# Designing a minibinder against arginine decarboxylase

A surface that mixes charged and greasy side chains poses a chemical problem: a binder must cover the hydrocarbon while replacing the water around any charge it buries. The site on this arginine decarboxylase from the TACK group is such a surface, a helix of arginines, glutamates and leucines beside a β-strand. All structures and binding effects described here come from a prediction model, with no laboratory measurement behind them.

Target sequence: MRLVTVPKRAYIAAVSAEGETELNAFDNCLIKAGLPQVSLIKLTSILPPDIEITETPPEDLPLGANVPAIYDYVVSSESGEVISAAIAIGWTDKGPTLVAEYSGRGLNKRVAEERALLRLREMARARNSTILKYSLYSAEHRVEKCGCVLVIVAEIE

Starting binder: QEEESLITDEQFEKLKEFVKKIAKEKGMDPDKAVDYIAEEYEKGNYKDILFDLPAEELAGVLSRIYFILKLDKNGKVKKLSN

The two are predicted to dock like this:
Amino acid sequence: MRLVTVPKRAYIAAVSAEGETELNAFDNCLIKAGLPQVSLIKLTSILPPDIEITETPPEDLPLGANVPAIYDYVVSSESGEVISAAIAIGWTDKGPTLVAEYSGRGLNKRVAEERALLRLREMARARNSTILKYSLYSAEHRVEKCGCVLVIVAEIE
Amino acid sequence: QEEESLITDEQFEKLKEFVKKIAKEKGMDPDKAVDYIAEEYEKGNYKDILFDLPAEELAGVLSRIYFILKLDKNGKVKKLSN
Repeated sequence: MRLVTVPKRAYIAAVSAEGETELNAFDNCLIKAGLPQVSLIKLTSILPPDIEITETPPEDLPLGANVPAIYDYVVSSESGEVISAAIAIGWTDKGPTLVAEYSGRGLNKRVAEERALLRLREMARARNSTILKYSLYSAEHRVEKCGCVLVIVAEIE
Repeated sequence: QEEESLITDEQFEKLKEFVKKIAKEKGMDPDKAVDYIAEEYEKGNYKDILFDLPAEELAGVLSRIYFILKLDKNGKVKKLSN
């Protein structure tokens, strides 16, 4: 299978932004996350065992590169509404590294984090595996005009 | 239109101590104690201790407590905010 790849490192970010439109707010999240010039290929929720996570944005991605990423986002144009997203990563004793993301309108990041953590536990239980360590990232945003919150784990190597 | 089922920091600490108590009393790992408490709550037990939360909100709060109690020294909560 020529399209089967196994990454070694992934970049993680949680950001929020405003825009003139909801699409512009999402694009501004990508810019703030340091991914202004790439196309994302949406992945589901699985990373290889022992994947290394970095918070340092990648520097040398070619213009228009296809970047596989686990991501979730929420947008809203309701002024004053709180929107949030969270992403949890769990390294397991056997099998893949698990990723659980959650986003929503009308909730703060504490709630988004809790829902992501619940999903992470459910994923580990379904695979009869034990989480050995974890990381949790989140952001929240109170909408002014058009807001977006994005959580992303992008495969960079 | 927005609504959050929030528990206070005081309520969270009480629930965390309750999970520890149940784990010790039943000889359970924290993961098992969390599941036990969630099941008992759905049966109508522990309402006086558990703040009458919707079940899905309680399950989330209990999941945070699980990670704190079992993995705190091995897991890191990272907060990336703008």

Initially, the binder's third helix lies against the target helix, and its second helix offers aspartates to target arginines. Every substitution is in the binder. Each trial is compared with the parent sequence, the best design so far, which changes only when a variant outperforms it.

Trial 1. Glutamate 57 to glutamine, serine 63 to alanine, leucine 71 to alanine and lysine 76 to arginine together are predicted to bind far worse. Gln57 loses the salt bridge to target Arg115, Ala63 has no hydroxyl for target Arg121, and Ala71 no longer reaches target Ile131. Binder Asp31 also releases Arg121, while Arg76 only grazes the target. Any of these losses could contribute.

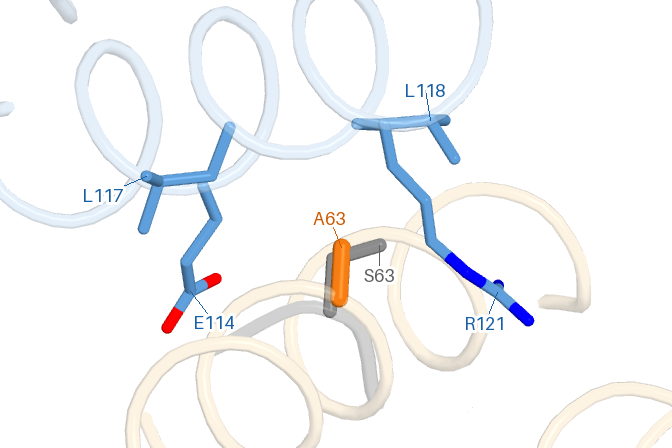
Serine 63 to alanine near target Leu117, Leu118 and Arg121, with the old side chain gray, the new one orange and target residues blue. Here and below, any dashes link polar atoms that lie close in one sampled model; the description keeps to bonds found in a majority of the models.

Trial 2. Aspartate 35 to alanine, lysine 70 to arginine and lysine 79 to arginine leave predicted binding about the same. Ala35 gives up salt bridges to target Arg121 and Arg125. However, Arg70 hydrogen-bonds to the target backbone at Ile131, Arg79 to target Tyr134, and binder Leu80 pairs with target Ser138. Gains may offset losses, and the parent stays.

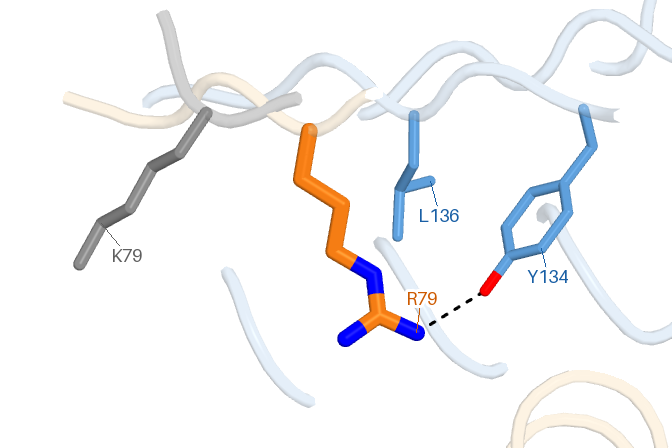
Lysine 79 to arginine near target Tyr134 and Leu136, with the old binder overlaid on the new pose.

Trial 3. For valine 77 to serine, the predicted effect is positive. Valine in the binder's strand rests against target Leu136, whereas serine makes no lasting contact, so the contacts do not explain the gain. Ser77 enters the parent sequence.

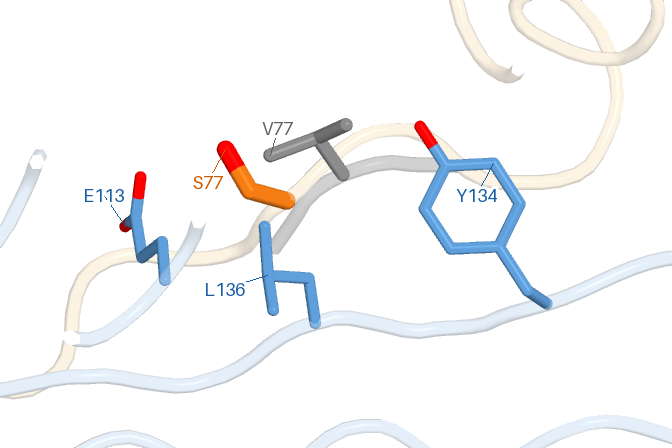
Valine 77 to serine near target Glu113, Tyr134 and Leu136.

Trial 4. Aspartate 35 to glutamate underperforms badly in silico, and the model cannot place the binder reliably. Aspartate bridges target Arg121 and Arg125, and glutamate carries the same charge one methylene farther out. Since alanine is tolerated here alongside other substitutions, extra length seems a likelier problem than lost salt bridges.

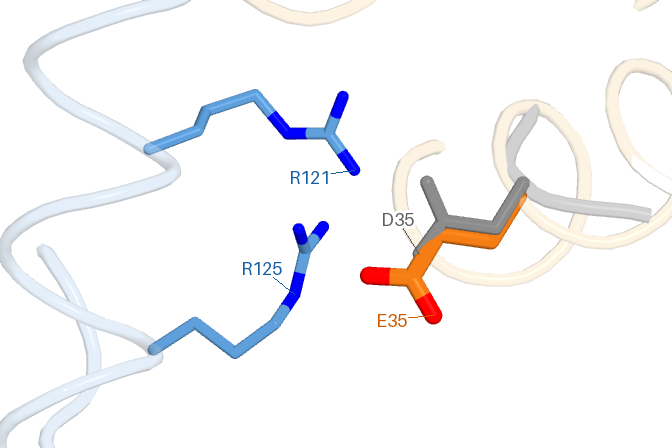
Aspartate 35 to glutamate near target Arg121 and Arg125, with the variant overlaid on the earlier pose.

Trial 5. Combining valine 34 to tyrosine, phenylalanine 67 to tyrosine and serine 77 to isoleucine has a strongly negative predicted effect, with no dependable docked structure. In the parent, Phe67 nestles among target Leu117, Leu120, Arg121, Ile131 and Tyr134. Burying a hydroxyl there could be costly, but so could the added bulk at the other positions.

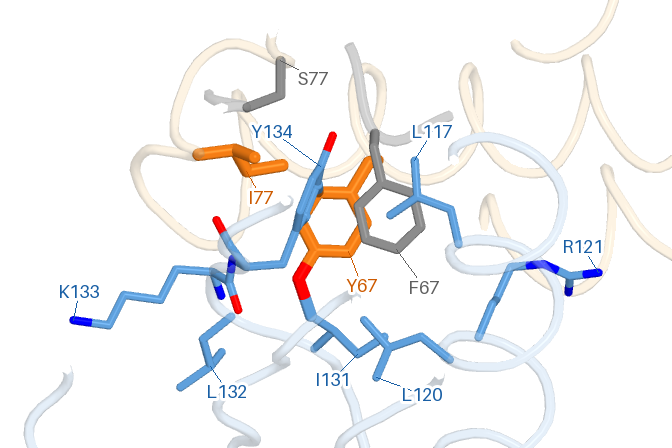
Phenylalanine 67 to tyrosine and serine 77 to isoleucine, with target Leu117, Leu120, Ile131 and Tyr134.

Trial 6. With glutamate 57 to leucine, serine 63 to leucine and leucine 71 to methionine, the design is predicted to bind much worse, and its placement is uncertain. Ser63 sits against target Leu117 and Leu118 while hydrogen-bonding to Arg121. Leucine, like alanine earlier, cannot make that bond, although neither trial isolates this position.

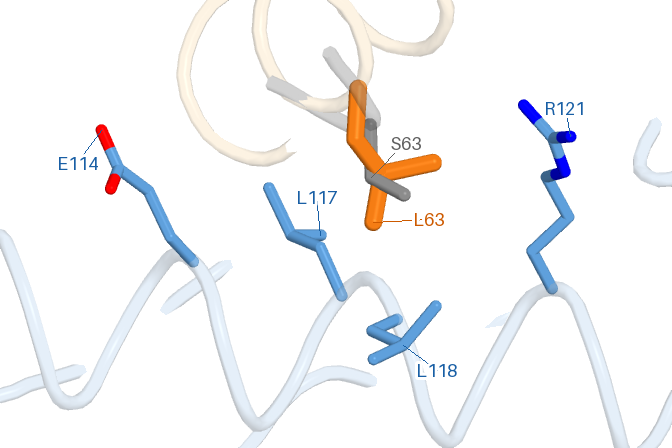
Serine 63 to leucine near target Leu117, Leu118 and Arg121.

Trial 7. The variant with glutamine 1 to asparagine, glutamate 3 to tyrosine, threonine 8 to serine and lysine 76 to tyrosine outperforms the parent in silico. Tyr3 trades a salt bridge with target Arg142 for contact with target Val82. Tyr76 lies against target Lys133 and pairs its backbone with Tyr134. Binder Leu71 also reaches target Leu132, and binder Asn82 pairs with target Glu140. The tyrosines are plausible contributors, since Asn1 and Ser8 make no persistent contact. All four substitutions carry forward.

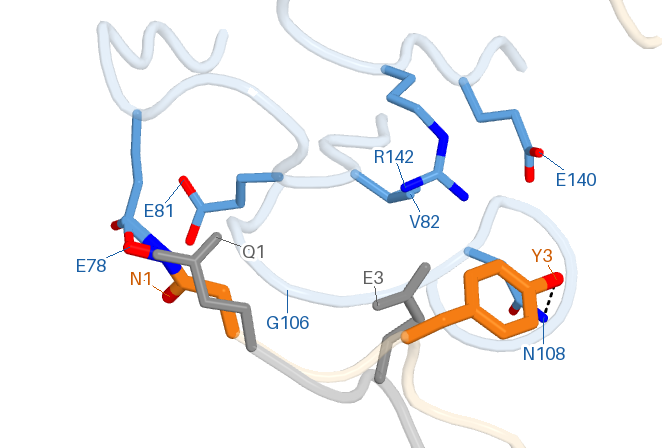
Glutamate 3 to tyrosine and glutamine 1 to asparagine, with target Val82, Gly106, Asn108 and Arg142.

Trial 8. Valine 61 to isoleucine is essentially neutral in silico. Both side chains merely brush target Glu114 from the third helix, so the extra carbon apparently finds little to cover. The parent keeps valine.

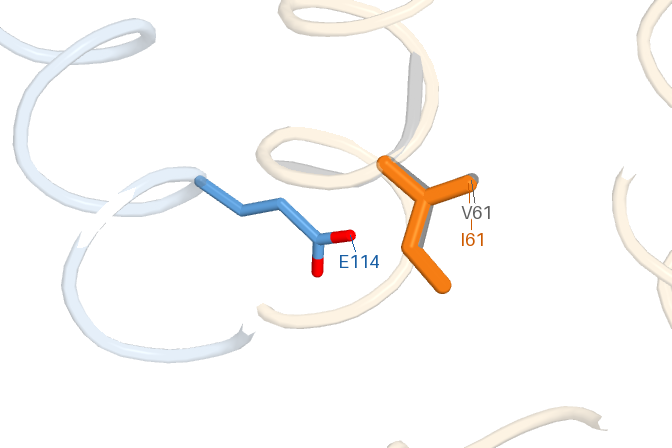
Valine 61 to isoleucine near target Glu114.

Trial 9. Arginine 64 to methionine is predicted to bind worse. From the third helix, arginine forms salt bridges with target Glu113 and Glu114 and hydrogen-bonds to the backbone of Arg110. Methionine still touches those glutamates and Leu117 but cannot supply the polar interactions. Binder Ser63 and Leu71 also lose contact with target Leu117 and Ile131, respectively. This acidic patch appears to need a positive partner.

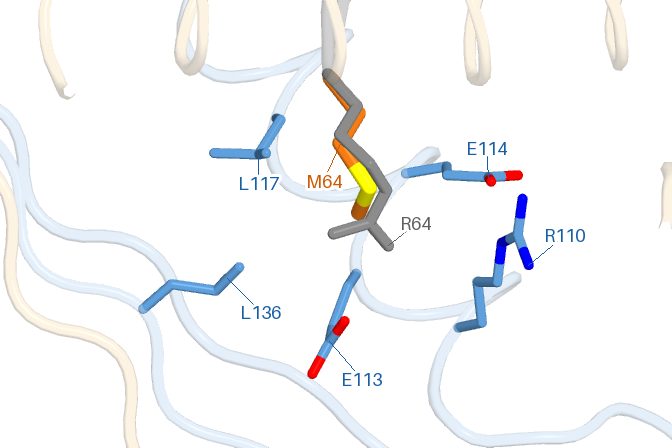
Arginine 64 to methionine near target Arg110, Glu113, Glu114 and Leu117.

Trial 10. The predicted effect of glutamate 4 to methionine, glutamate 57 to leucine and leucine 71 to isoleucine is negative. Met4 exchanges a backbone hydrogen bond to target Asn108 for nonpolar contacts, and Leu57 cannot bridge to target Arg115. Leu71 spans target Ile131 through Tyr134, but isoleucine, branching closer to the backbone, retains only Tyr134. Binder Asp72 also loses its hydrogen bond to Tyr134, suggesting a looser fit along this stretch.

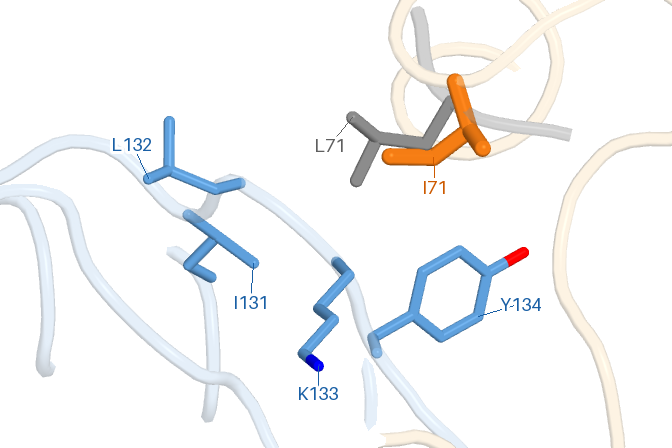
Leucine 71 to isoleucine beside target Ile131, Leu132, Lys133 and Tyr134.

Trial 11. Tyrosine 3 to lysine, lysine 78 to threonine and serine 81 to aspartate together underperform in silico. Lys3 leaves target Val82. In the binder's strand, Thr78 loses the salt bridge to target Glu55 and backbone pairing with Tyr134, and Asn82 unpairs from target Glu140. Asp81 turns a hydrogen bond with target Lys109 into a salt bridge, apparently without making up the difference.

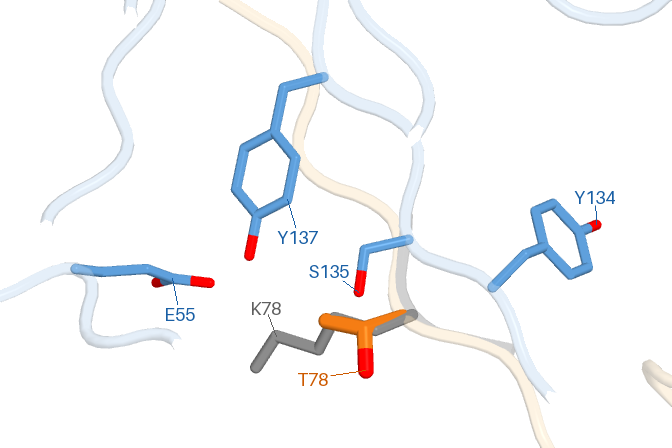
Lysine 78 to threonine near target Glu55, Tyr134 and Ser135.

Trial 12. Alanine 59 to valine is predicted to bind worse. Both residues contact target Leu118, but binder Ser63 now loses target Leu117, and a new hydrogen bond from binder Ser5 to target Arg110 does not compensate. The branched side chain may nudge the third helix out of position.

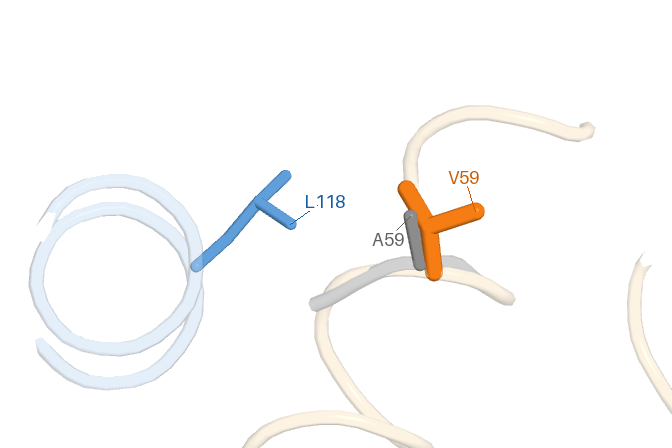
Alanine 59 to valine against target Leu118.

Trial 13. For glutamate 4 to asparagine, serine 77 to leucine and lysine 78 to methionine, the predicted effect is negative. Asn4 loses the hydrogen bond to target Asn108. Leu77 touches target Tyr134, as serine does in this parent. Met78 loses the salt bridge to target Glu55 and backbone pairing with Tyr134 and Leu136, and binder Leu80 also unpairs from Leu136. The binder's strand seems to peel away.

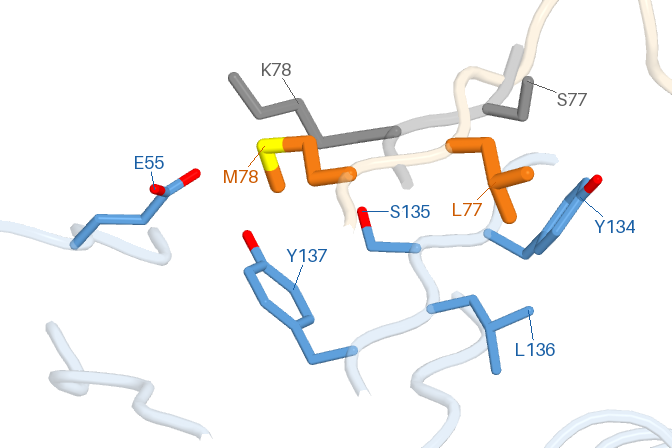
Lysine 78 to methionine and serine 77 to leucine near target Glu55, Tyr134 and Leu136.

Trial 14. A variant carrying glutamate 4 to isoleucine, leucine 71 to methionine and leucine 80 to methionine is predicted to bind far worse. Ile4 touches target Gly106 and Leu107 but lacks the bond to Asn108. Met71 abandons the patch from target Ile131 to Tyr134, and Met80 loses backbone pairing with target Leu136 and Ser138. Binder residues 76, 78 and 79 find new side-chain contacts, suggesting a displaced strand.

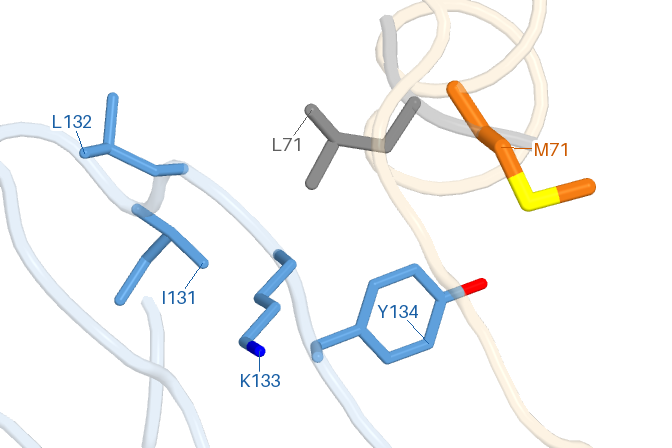
Leucine 71 to methionine beside target Ile131, Leu132, Lys133 and Tyr134.

Trial 15. With glutamate 2 to glycine, leucine 6 to serine and valine 61 to isoleucine, the design is predicted to bind better. Ser6 trades leucine's contact with target Val111 for contact with Arg110 and a hydrogen bond to Glu114. Binder Glu4 now pairs its backbone with target Gly106 and Asn108 and takes over the Arg115 salt bridge from binder Glu57, while Tyr3 reaches target Leu107. Gly2 makes no stable contact but may let this loop settle. Ile61 is neutral alone, so the loop substitutions probably drive the gain. All three join the parent sequence.

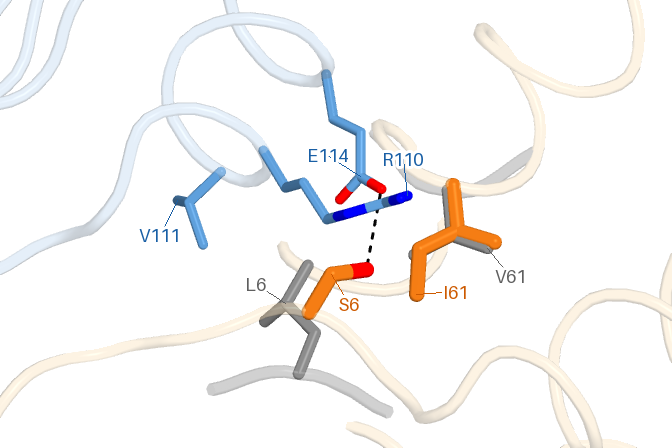
Leucine 6 to serine and valine 61 to isoleucine near target Arg110, Val111 and Glu114.

Trial 16. Glycine 60 to alanine, isoleucine 68 to valine and leucine 71 to histidine underperform by a wide margin in silico. Ala60 presses against target Glu114 and Arg115, and Val68 loses a faint contact with target Tyr134. His71 hydrogen-bonds to the target backbone at Leu132 but gives up Ile131 and Lys133. Binder Glu4 also unpairs from target Gly106. Crowding between the helices or poorer nonpolar coverage could be responsible.

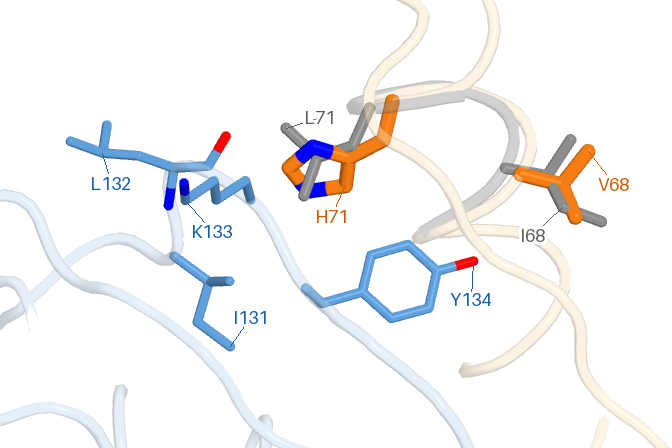
Leucine 71 to histidine and isoleucine 68 to valine beside target Ile131 through Tyr134.

Trial 17. Together, glutamate 4 to leucine, aspartate 9 to asparagine, arginine 64 to proline and lysine 79 to aspartate have a strongly negative predicted effect, leaving no trustworthy pose. Leu4 cannot bridge to target Arg115, and Pro64 both removes the partner of target Glu113 and Glu114 and probably distorts the third helix. Positions 9 and 79 have only marginal contacts in the parent.

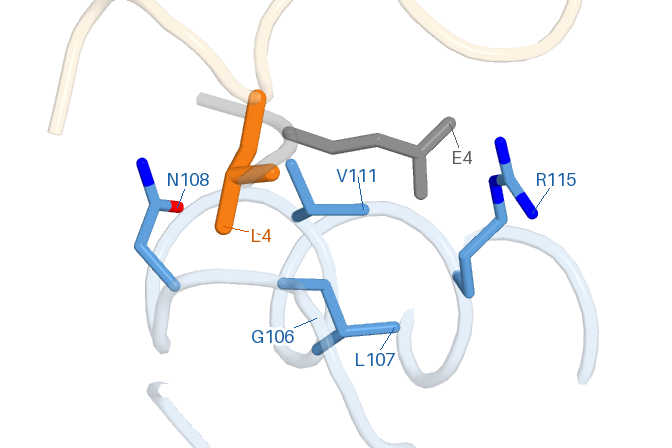
Glutamate 4 to leucine near target Gly106, Leu107, Asn108 and Arg115.

The best design comes from trial 15 and retains the substitutions of trials 3 and 7. It is predicted to bind far better than the starting binder, with a confidently modelled interface.

Final binder: NGYESSISDEQFEKLKEFVKKIAKEKGMDPDKAVDYIAEEYEKGNYKDILFDLPAEELAGILSRIYFILKLDKNGYSKKLSN

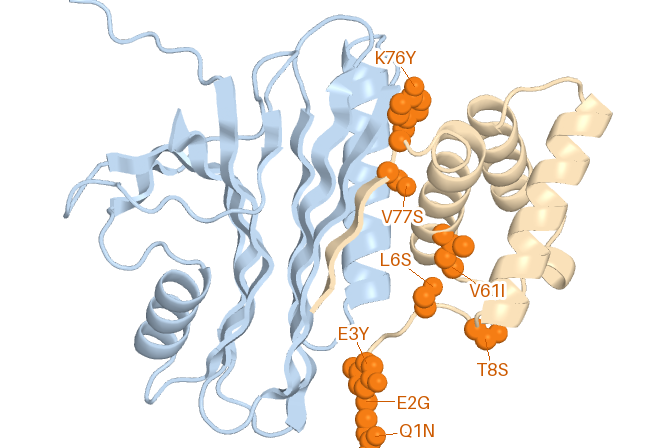
The final complex, with the target pale blue, the binder pale orange and side chains that differ from the start as orange spheres.

The predictions favor a binder whose third helix covers the target's nonpolar patch with Phe67 and Leu71, keeps small residues at 59, 60 and 63, and offers Arg64 to target Glu113 and Glu114. Binder Asp31, Asp35 and the Ser63 hydroxyl suit target Arg121. Binder Tyr76, Lys78, Leu80 and Asn82 pair with the target strand, with Lys78 meeting target Glu55 and serine preferred over valine at 77. In the N-terminal loop, aromatic Tyr3, acidic Glu4 and small, polar Ser6 extend the interface.

Single substitutions argue most directly against lengthening Asp35, enlarging Ala59 or removing the charge of Arg64. Replacing Glu4, Ser63, Phe67, Leu71 or Lys78 also looks unfavorable in the predictions, though that evidence comes only from combined substitutions.